User: The target is a helix-turn-helix type 11 domain-containing protein, possibly just one domain of it: MNIVDYIPVGYQNAVTRKQLCILTGLSDRKVRDLIADARRETPIINQQDSKGYYIPDTGSIIDMCALRRYVKQEEHRLKSIGWSLKAARRAAGDE
The starting design is a 91-residue minibinder: MARLSPAERRANERVLRRSGRRARRILRAAGLSEAEIDYDLPHARAILREFLERGEVDRSDPDYVLFLYLMTIFGVAEARELLRRARRRLQ

The predicted pose of the binder on its target:
Amino acid sequence: MNIVDYIPVGYQNAVTRKQLCILTGLSDRKVRDLIADARRETPIINQQDSKGYYIPDTGSIIDMCALRRYVKQEEHRLKSIGWSLKAARRAAGDE
Amino acid sequence: MARLSPAERRANERVLRRSGRRARRILRAAGLSEAEIDYDLPHARAILREFLERGEVDRSDPDYVLFLYLMTIFGVAEARELLRRARRRLQ
């Protein structure tokens, strides 16, 4: 199953996770896991506005702005994970 | 792929600078630090420059250019609200 085949291009076409569950016949948990895996290869954006998931359209200024914000959010998460990892490694004696 | 004249490129840069200054003022009022603003605005400007060069954004609509600056940072709903406040609408 390739979840990307069910995820549309363009913010205006976004689909919710419930819709993806209906379309694929998969559980909510499996859909979440497949999206997480797919994000390793392709940006899949959810603006947390109840519109759901979409792949950004590079011809759309709106979508490219959203992609920029997504990149910033992911960079922030990476830095946050780095701080947590640093503390954990210190506690484990991985200095 | 259409290429812009030097005059058109300069016009694009002028609107980017003017709307960028307005965006910075709004970001300060919203509570962002100068460091956050200095990180965010160049990325927004680069996207907007590209789409202005493609003719996909109308340089004659500086409020829309300002909206796009804000949207790269906040998202649609927040960007609209911030722009509304910046226009100082009563009512």
Where do they meet?

Model: Binder helices 2 and 3 lie against a target helix bearing nonpolar I61, I62 and M64, then C65 and positively charged R68, R69 and K72. All structures and binding effects here come from evaluating computer-built interfaces, not from measurement.

User: What does D40→Y/F51→L do to the binder?

Model: It is predicted to destabilize the complex greatly. In helix 2, D40 forms a salt bridge with target K72, while F51 covers target G59, S60, I61 and M64. The mutant gives up both the charge and that ring, and has no reliable pose.

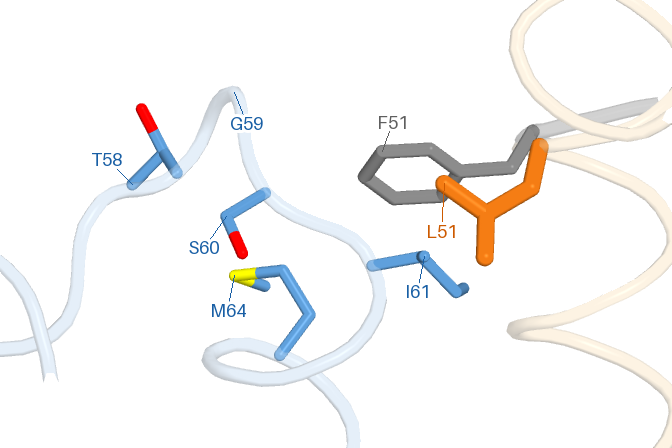
F51→L, overlaid on the earlier pose near target I61 and M64, with the old side chain gray, the new one orange and target residues blue. In every panel, a dashed line is a polar contact in that particular model; the discussion ignores those that don't recur across predictions.

User: And F51→L alone?

Model: It also comes out far behind in the prediction, with no dependable placement. Leucine is hydrophobic but probably cannot cover the patch as a broad, flat ring does.

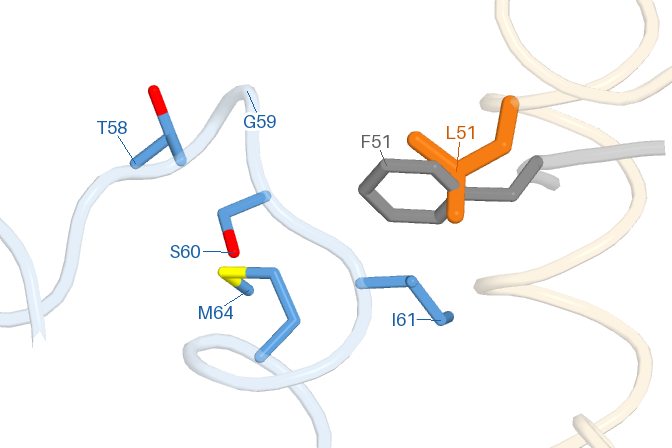
F51→L beside target G59, S60, I61 and M64.

User: What about I47→V?

Model: That is a predicted loss. I47, in helix 2, rests against target M64 and R68. Valine is one carbon shorter and may reach them less well in this arrangement, though its pose is uncertain.

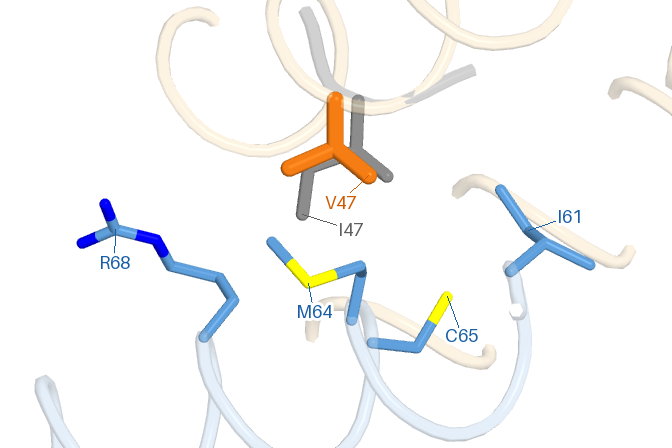
I47→V near target M64 and R68.

User: How does F51→T fare?

Model: The prediction puts it far behind. Small, polar threonine offers little to replace the ring's packing on target I61 and M64, and no clear binding arrangement emerges.

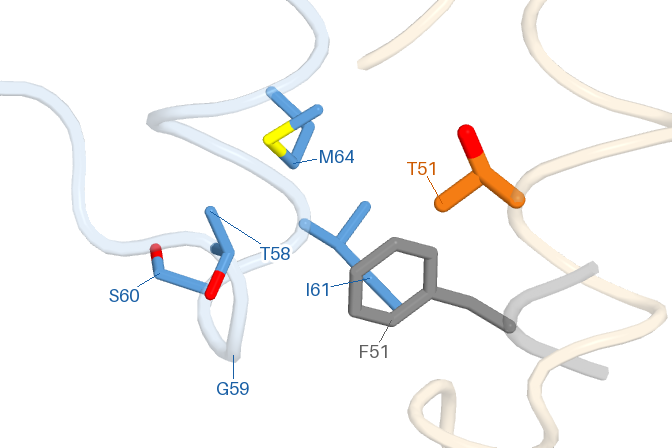
F51→T near target I61 and M64.

User: What happens with H43→Y/I47→W/G75→W?

Model: A large predicted loss. H43 hydrogen-bonds to target R68, I47 packs nearby, and loop residue G75 grazes target R69. The added bulk might crowd the interface, but without a credible pose no single substitution can be blamed.

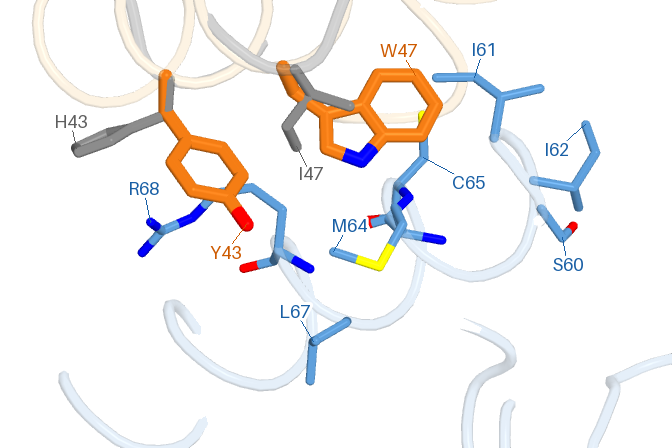
I47→W/H43→Y overlaid on the earlier pose near target M64, C65 and R68.

User: And Y39→L?

Model: It is predicted to destabilize the complex sharply, leaving the pose unresolved. Y39, in helix 2, leans on target K72 and hydrogen-bonds to target E75. Leucine has neither the ring nor the hydroxyl, and either could matter.

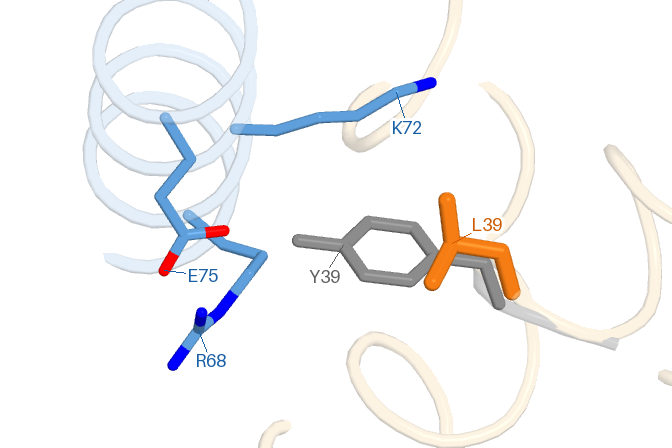
Y39→L near target K72 and E75.

User: What does F51→W give?

Model: Another large predicted loss, with no trustworthy pose. Since smaller and larger replacements both fall behind, the patch around target I61 and M64 seems to suit phenylalanine's particular shape.

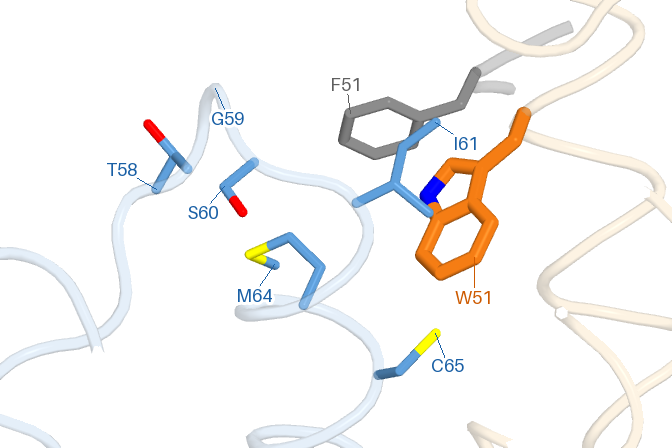
F51→W near target I61, M64 and C65.

User: How about L48→Q/F51→E/L68→M?

Model: This mutant comes out far behind in the prediction and finds no settled position. All three original residues touch target I61, L48 only lightly. Polar and charged groups probably suit that greasy surface poorly, though the effects cannot be separated.

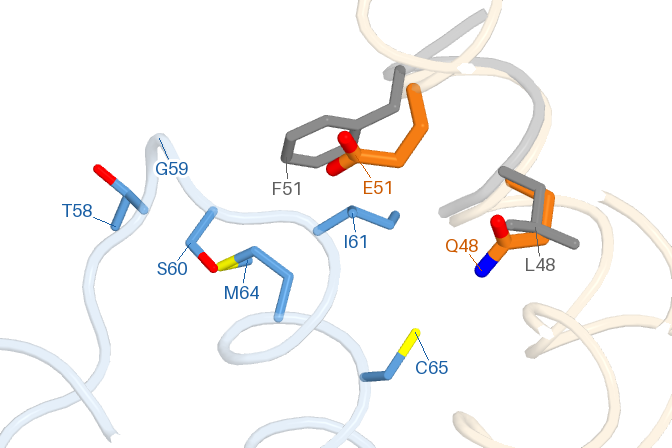
F51→E/L48→Q overlaid on the earlier pose near target I61 and M64.

User: And T72→E?

Model: The predicted loss is large. T72, in helix 3, sits against target C65. Glutamate has no reliable pose despite the target arginines nearby, perhaps because a long, charged side chain fits badly in that close contact.

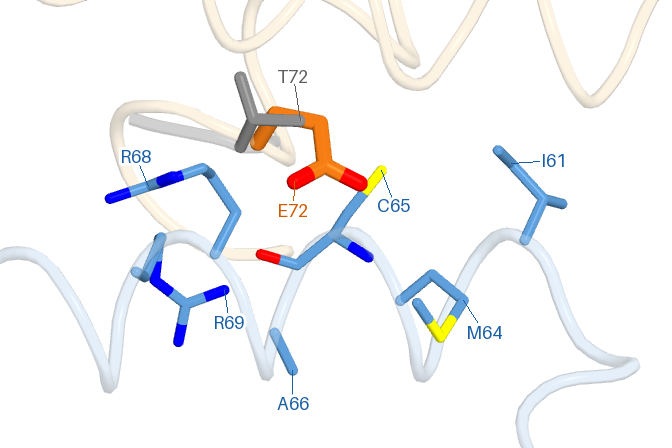
T72→E overlaid on the earlier pose near target C65, R68 and R69.

User: What about V76→I?

Model: It is predicted to stabilize the complex greatly and becomes the baseline. V76, in helix 4, has no consistent target contact. Isoleucine reaches target Y11, Q47 and D49, with a backbone hydrogen bond to Q47, so the extra carbon appears to extend the interface. Elsewhere, binder T72 meets target R68, while binder H43 and R54 lose their hydrogen bonds to the target.

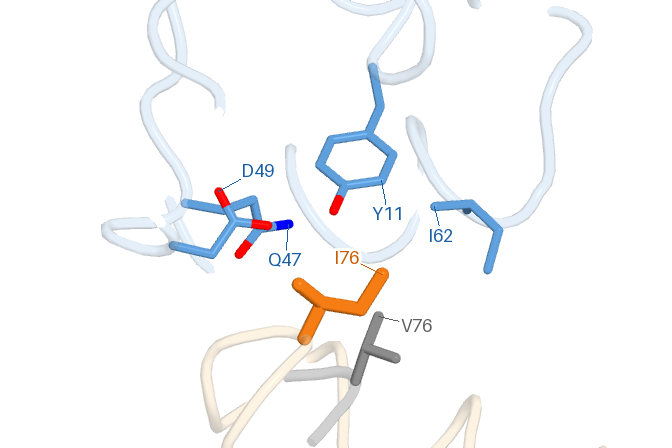
V76→I near target Y11, Q47, D49 and I62.

User: With I76 in place, what does H43→F/M71→V do?

Model: It comes out ahead in the prediction, and both substitutions carry forward. F43 packs against target K72 as well as R68, plausibly along their carbon stems. In helix 3, V71 keeps methionine's contact with target C65 but not I62. The pose shifts, giving binder E50 a salt bridge to target R68 and breaking binder Y39's bond to target E75. Neither substitution can take sole credit.

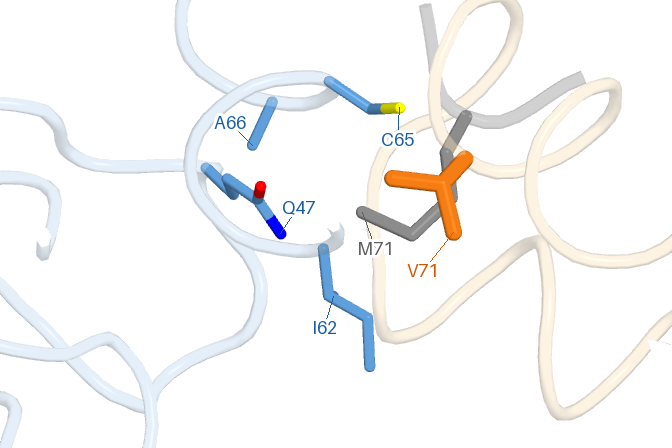
M71→V near target I62, C65 and A66.

User: And D40→E/I47→M?

Model: A large predicted loss. E40 keeps the salt bridge to target K72, and M47 adds target C65 to its R68 contact. However, binder F51 loses target C65 and binder Y64 loses target I61, so methionine may be displacing useful packing.

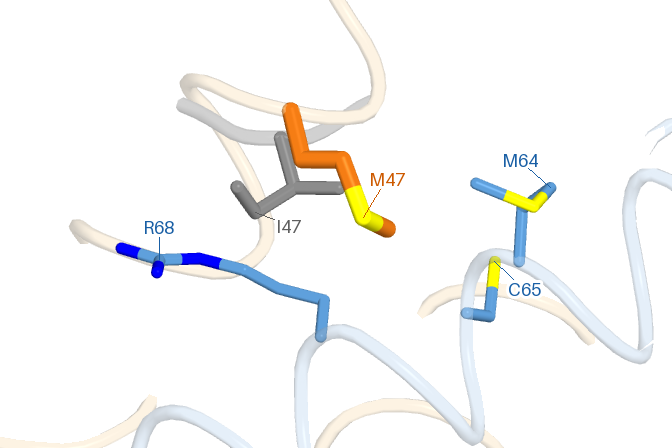
I47→M near target M64, C65 and R68.

User: How does T72→L/G75→D/I76→W fare?

Model: The prediction places it far behind, without a convincing pose. T72 and G75 only brush the target, but I76 now nestles among target Y11, Q47, I62 and A66. Tryptophan could overfill that space, although the other substitutions may contribute.

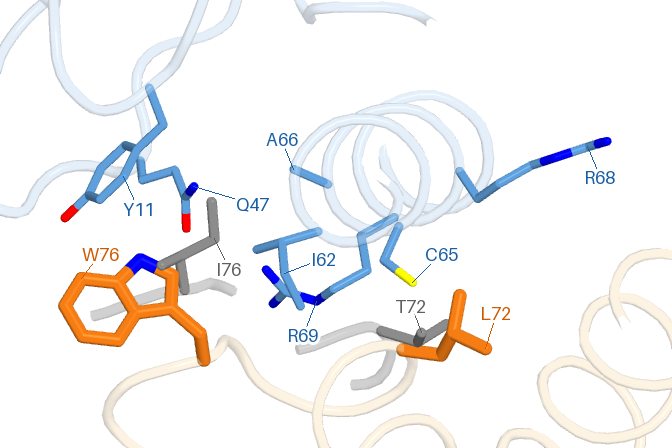
I76→W/T72→L near target Y11, Q47, I62 and C65.

User: What about A77→P?

Model: The prediction is essentially unchanged, so the baseline stays. A77, in helix 4, touches target D49, and proline adds target Y11 and Q47. The contacts do not explain why this brings no gain.

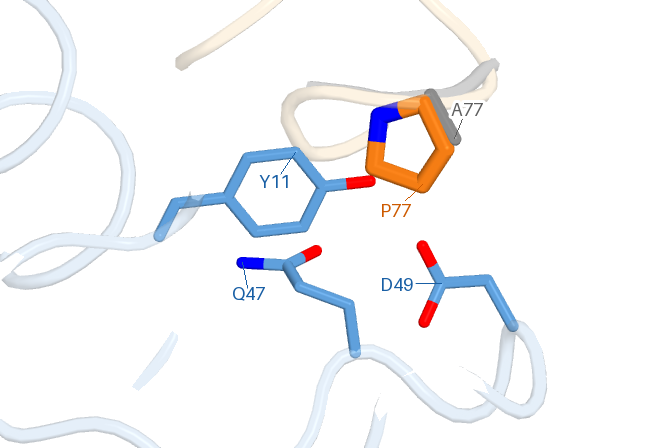
A77→P near target Y11, Q47 and D49.

User: And I76→M?

Model: It is predicted to destabilize the complex. Methionine retains target Y11 and I62 and makes a backbone hydrogen bond to target Q47, but stops packing on Q47 and A66. Binder Y64 and L68 also lose target I62. Branched isoleucine probably fills this space better than a flexible chain.

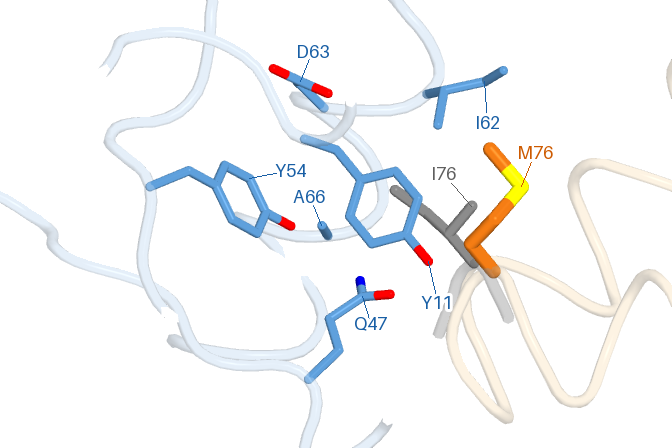
I76→M near target Y11, Q47, I62 and A66.

User: What does F67→W do?

Model: It comes out far behind in the prediction. Either ring, in helix 3, touches target I62, but in the mutant binder Y64 loses target I61, while binder E56 moves against it. The larger ring may disturb neighboring packing.

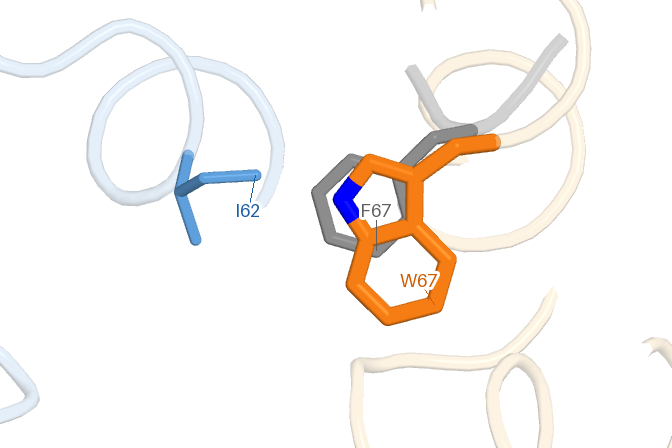
F67→W beside target I62.

User: How about E50→L/F74→L/A77→D?

Model: The predicted loss is large and the pose uncertain. Leucine cannot keep E50's salt bridge to target R68, and D77 would put a negative charge near target D49. F74 bonds to target R69 through its backbone, so that substitution's role is less clear.

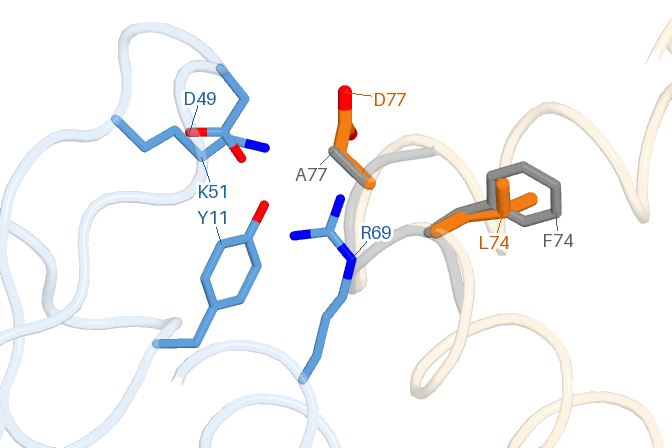
A77→D/F74→L near target D49, K51 and R69.

User: And D40→E/R45→K/I47→V?

Model: This is a predicted gain and the new baseline. E40 keeps the salt bridge to target K72, V47 still packs on target R68, and position 45 has no lasting target contact either way. Binder F51 gains target M64, and binder V71 gains target A66. I47→V alone falls behind in the starting design, so its effect may depend on the shifted pose or the accompanying substitutions.

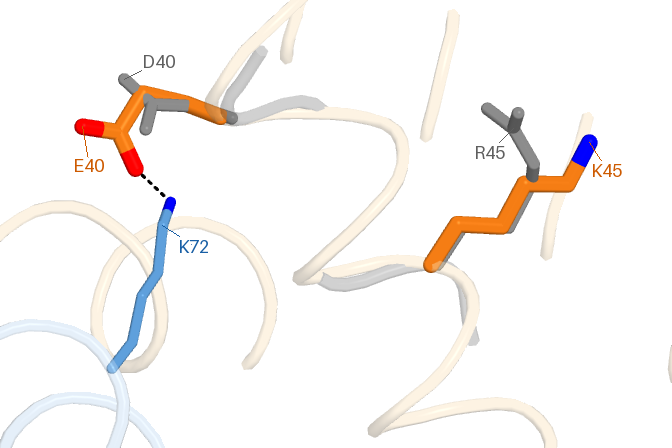
D40→E/R45→K with target K72.

User: What happens with S19→T/V57→F/A77→P?

Model: It comes out about level in the prediction and is not kept. Position 19, in helix 1, stays out of steady contact, and loop residue 57 touches target I61 as either side chain. P77 again adds target Y11 and Q47, but binder I76 loses Q47, possibly an even trade.

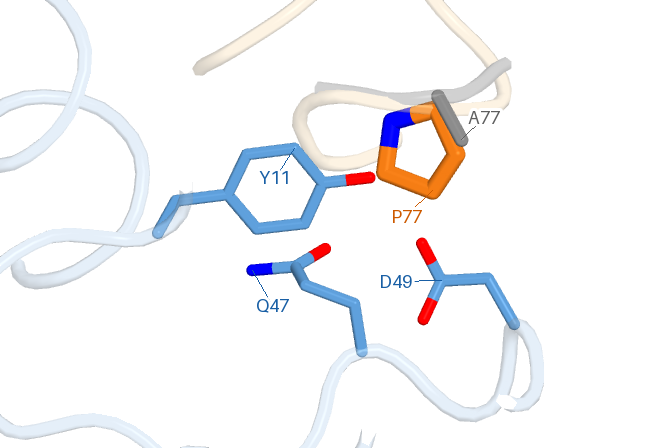
A77→P beside target Y11, Q47 and D49.

User: Which design is best overall?

Model: The one carrying D40→E/H43→F/R45→K/I47→V/M71→V/V76→I. It comes out far ahead of the start in the prediction, with a confidently modelled interface.
Its sequence is: MARLSPAERRANERVLRRSGRRARRILRAAGLSEAEIDYELPFAKAVLREFLERGEVDRSDPDYVLFLYLVTIFGIAEARELLRRARRRLQ

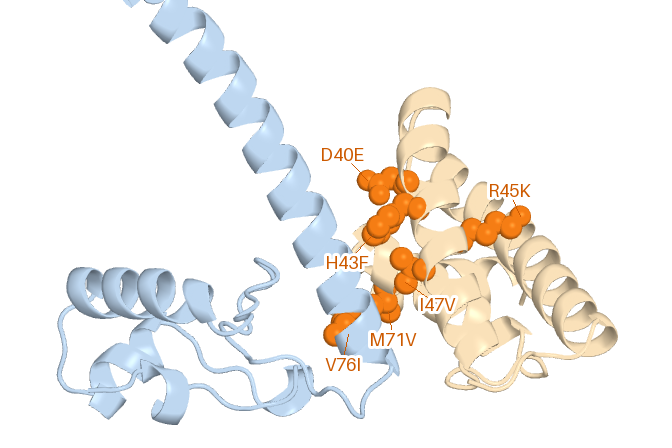
The final complex, with the target pale blue, the binder pale orange and side chains differing from the start as orange spheres.

User: What does this target want from a binder?

Model: The predictions favor closely fitted, largely nonpolar packing over target I61, I62, M64 and C65, supplied by binder F51, Y64, F67, L68 and V71. Binder I76 extends this toward target Y11, Q47 and A66, and is the clearest single predicted gain.

Along target R68 and K72, they favor aromatic rings at binder 39 and 43, acidic side chains at 40 and 50, and compact valine at 47, though only Y39 has support from a lone substitution. Binder I73 and F74 hold target R69 through backbone hydrogen bonds.

On the binder, the predictions argue against leucine, threonine or tryptophan at 51, leucine at 39, tryptophan at 67, glutamate at 72, and valine or methionine at 76. Side-chain fit appears to matter more than added bulk or extra contacts.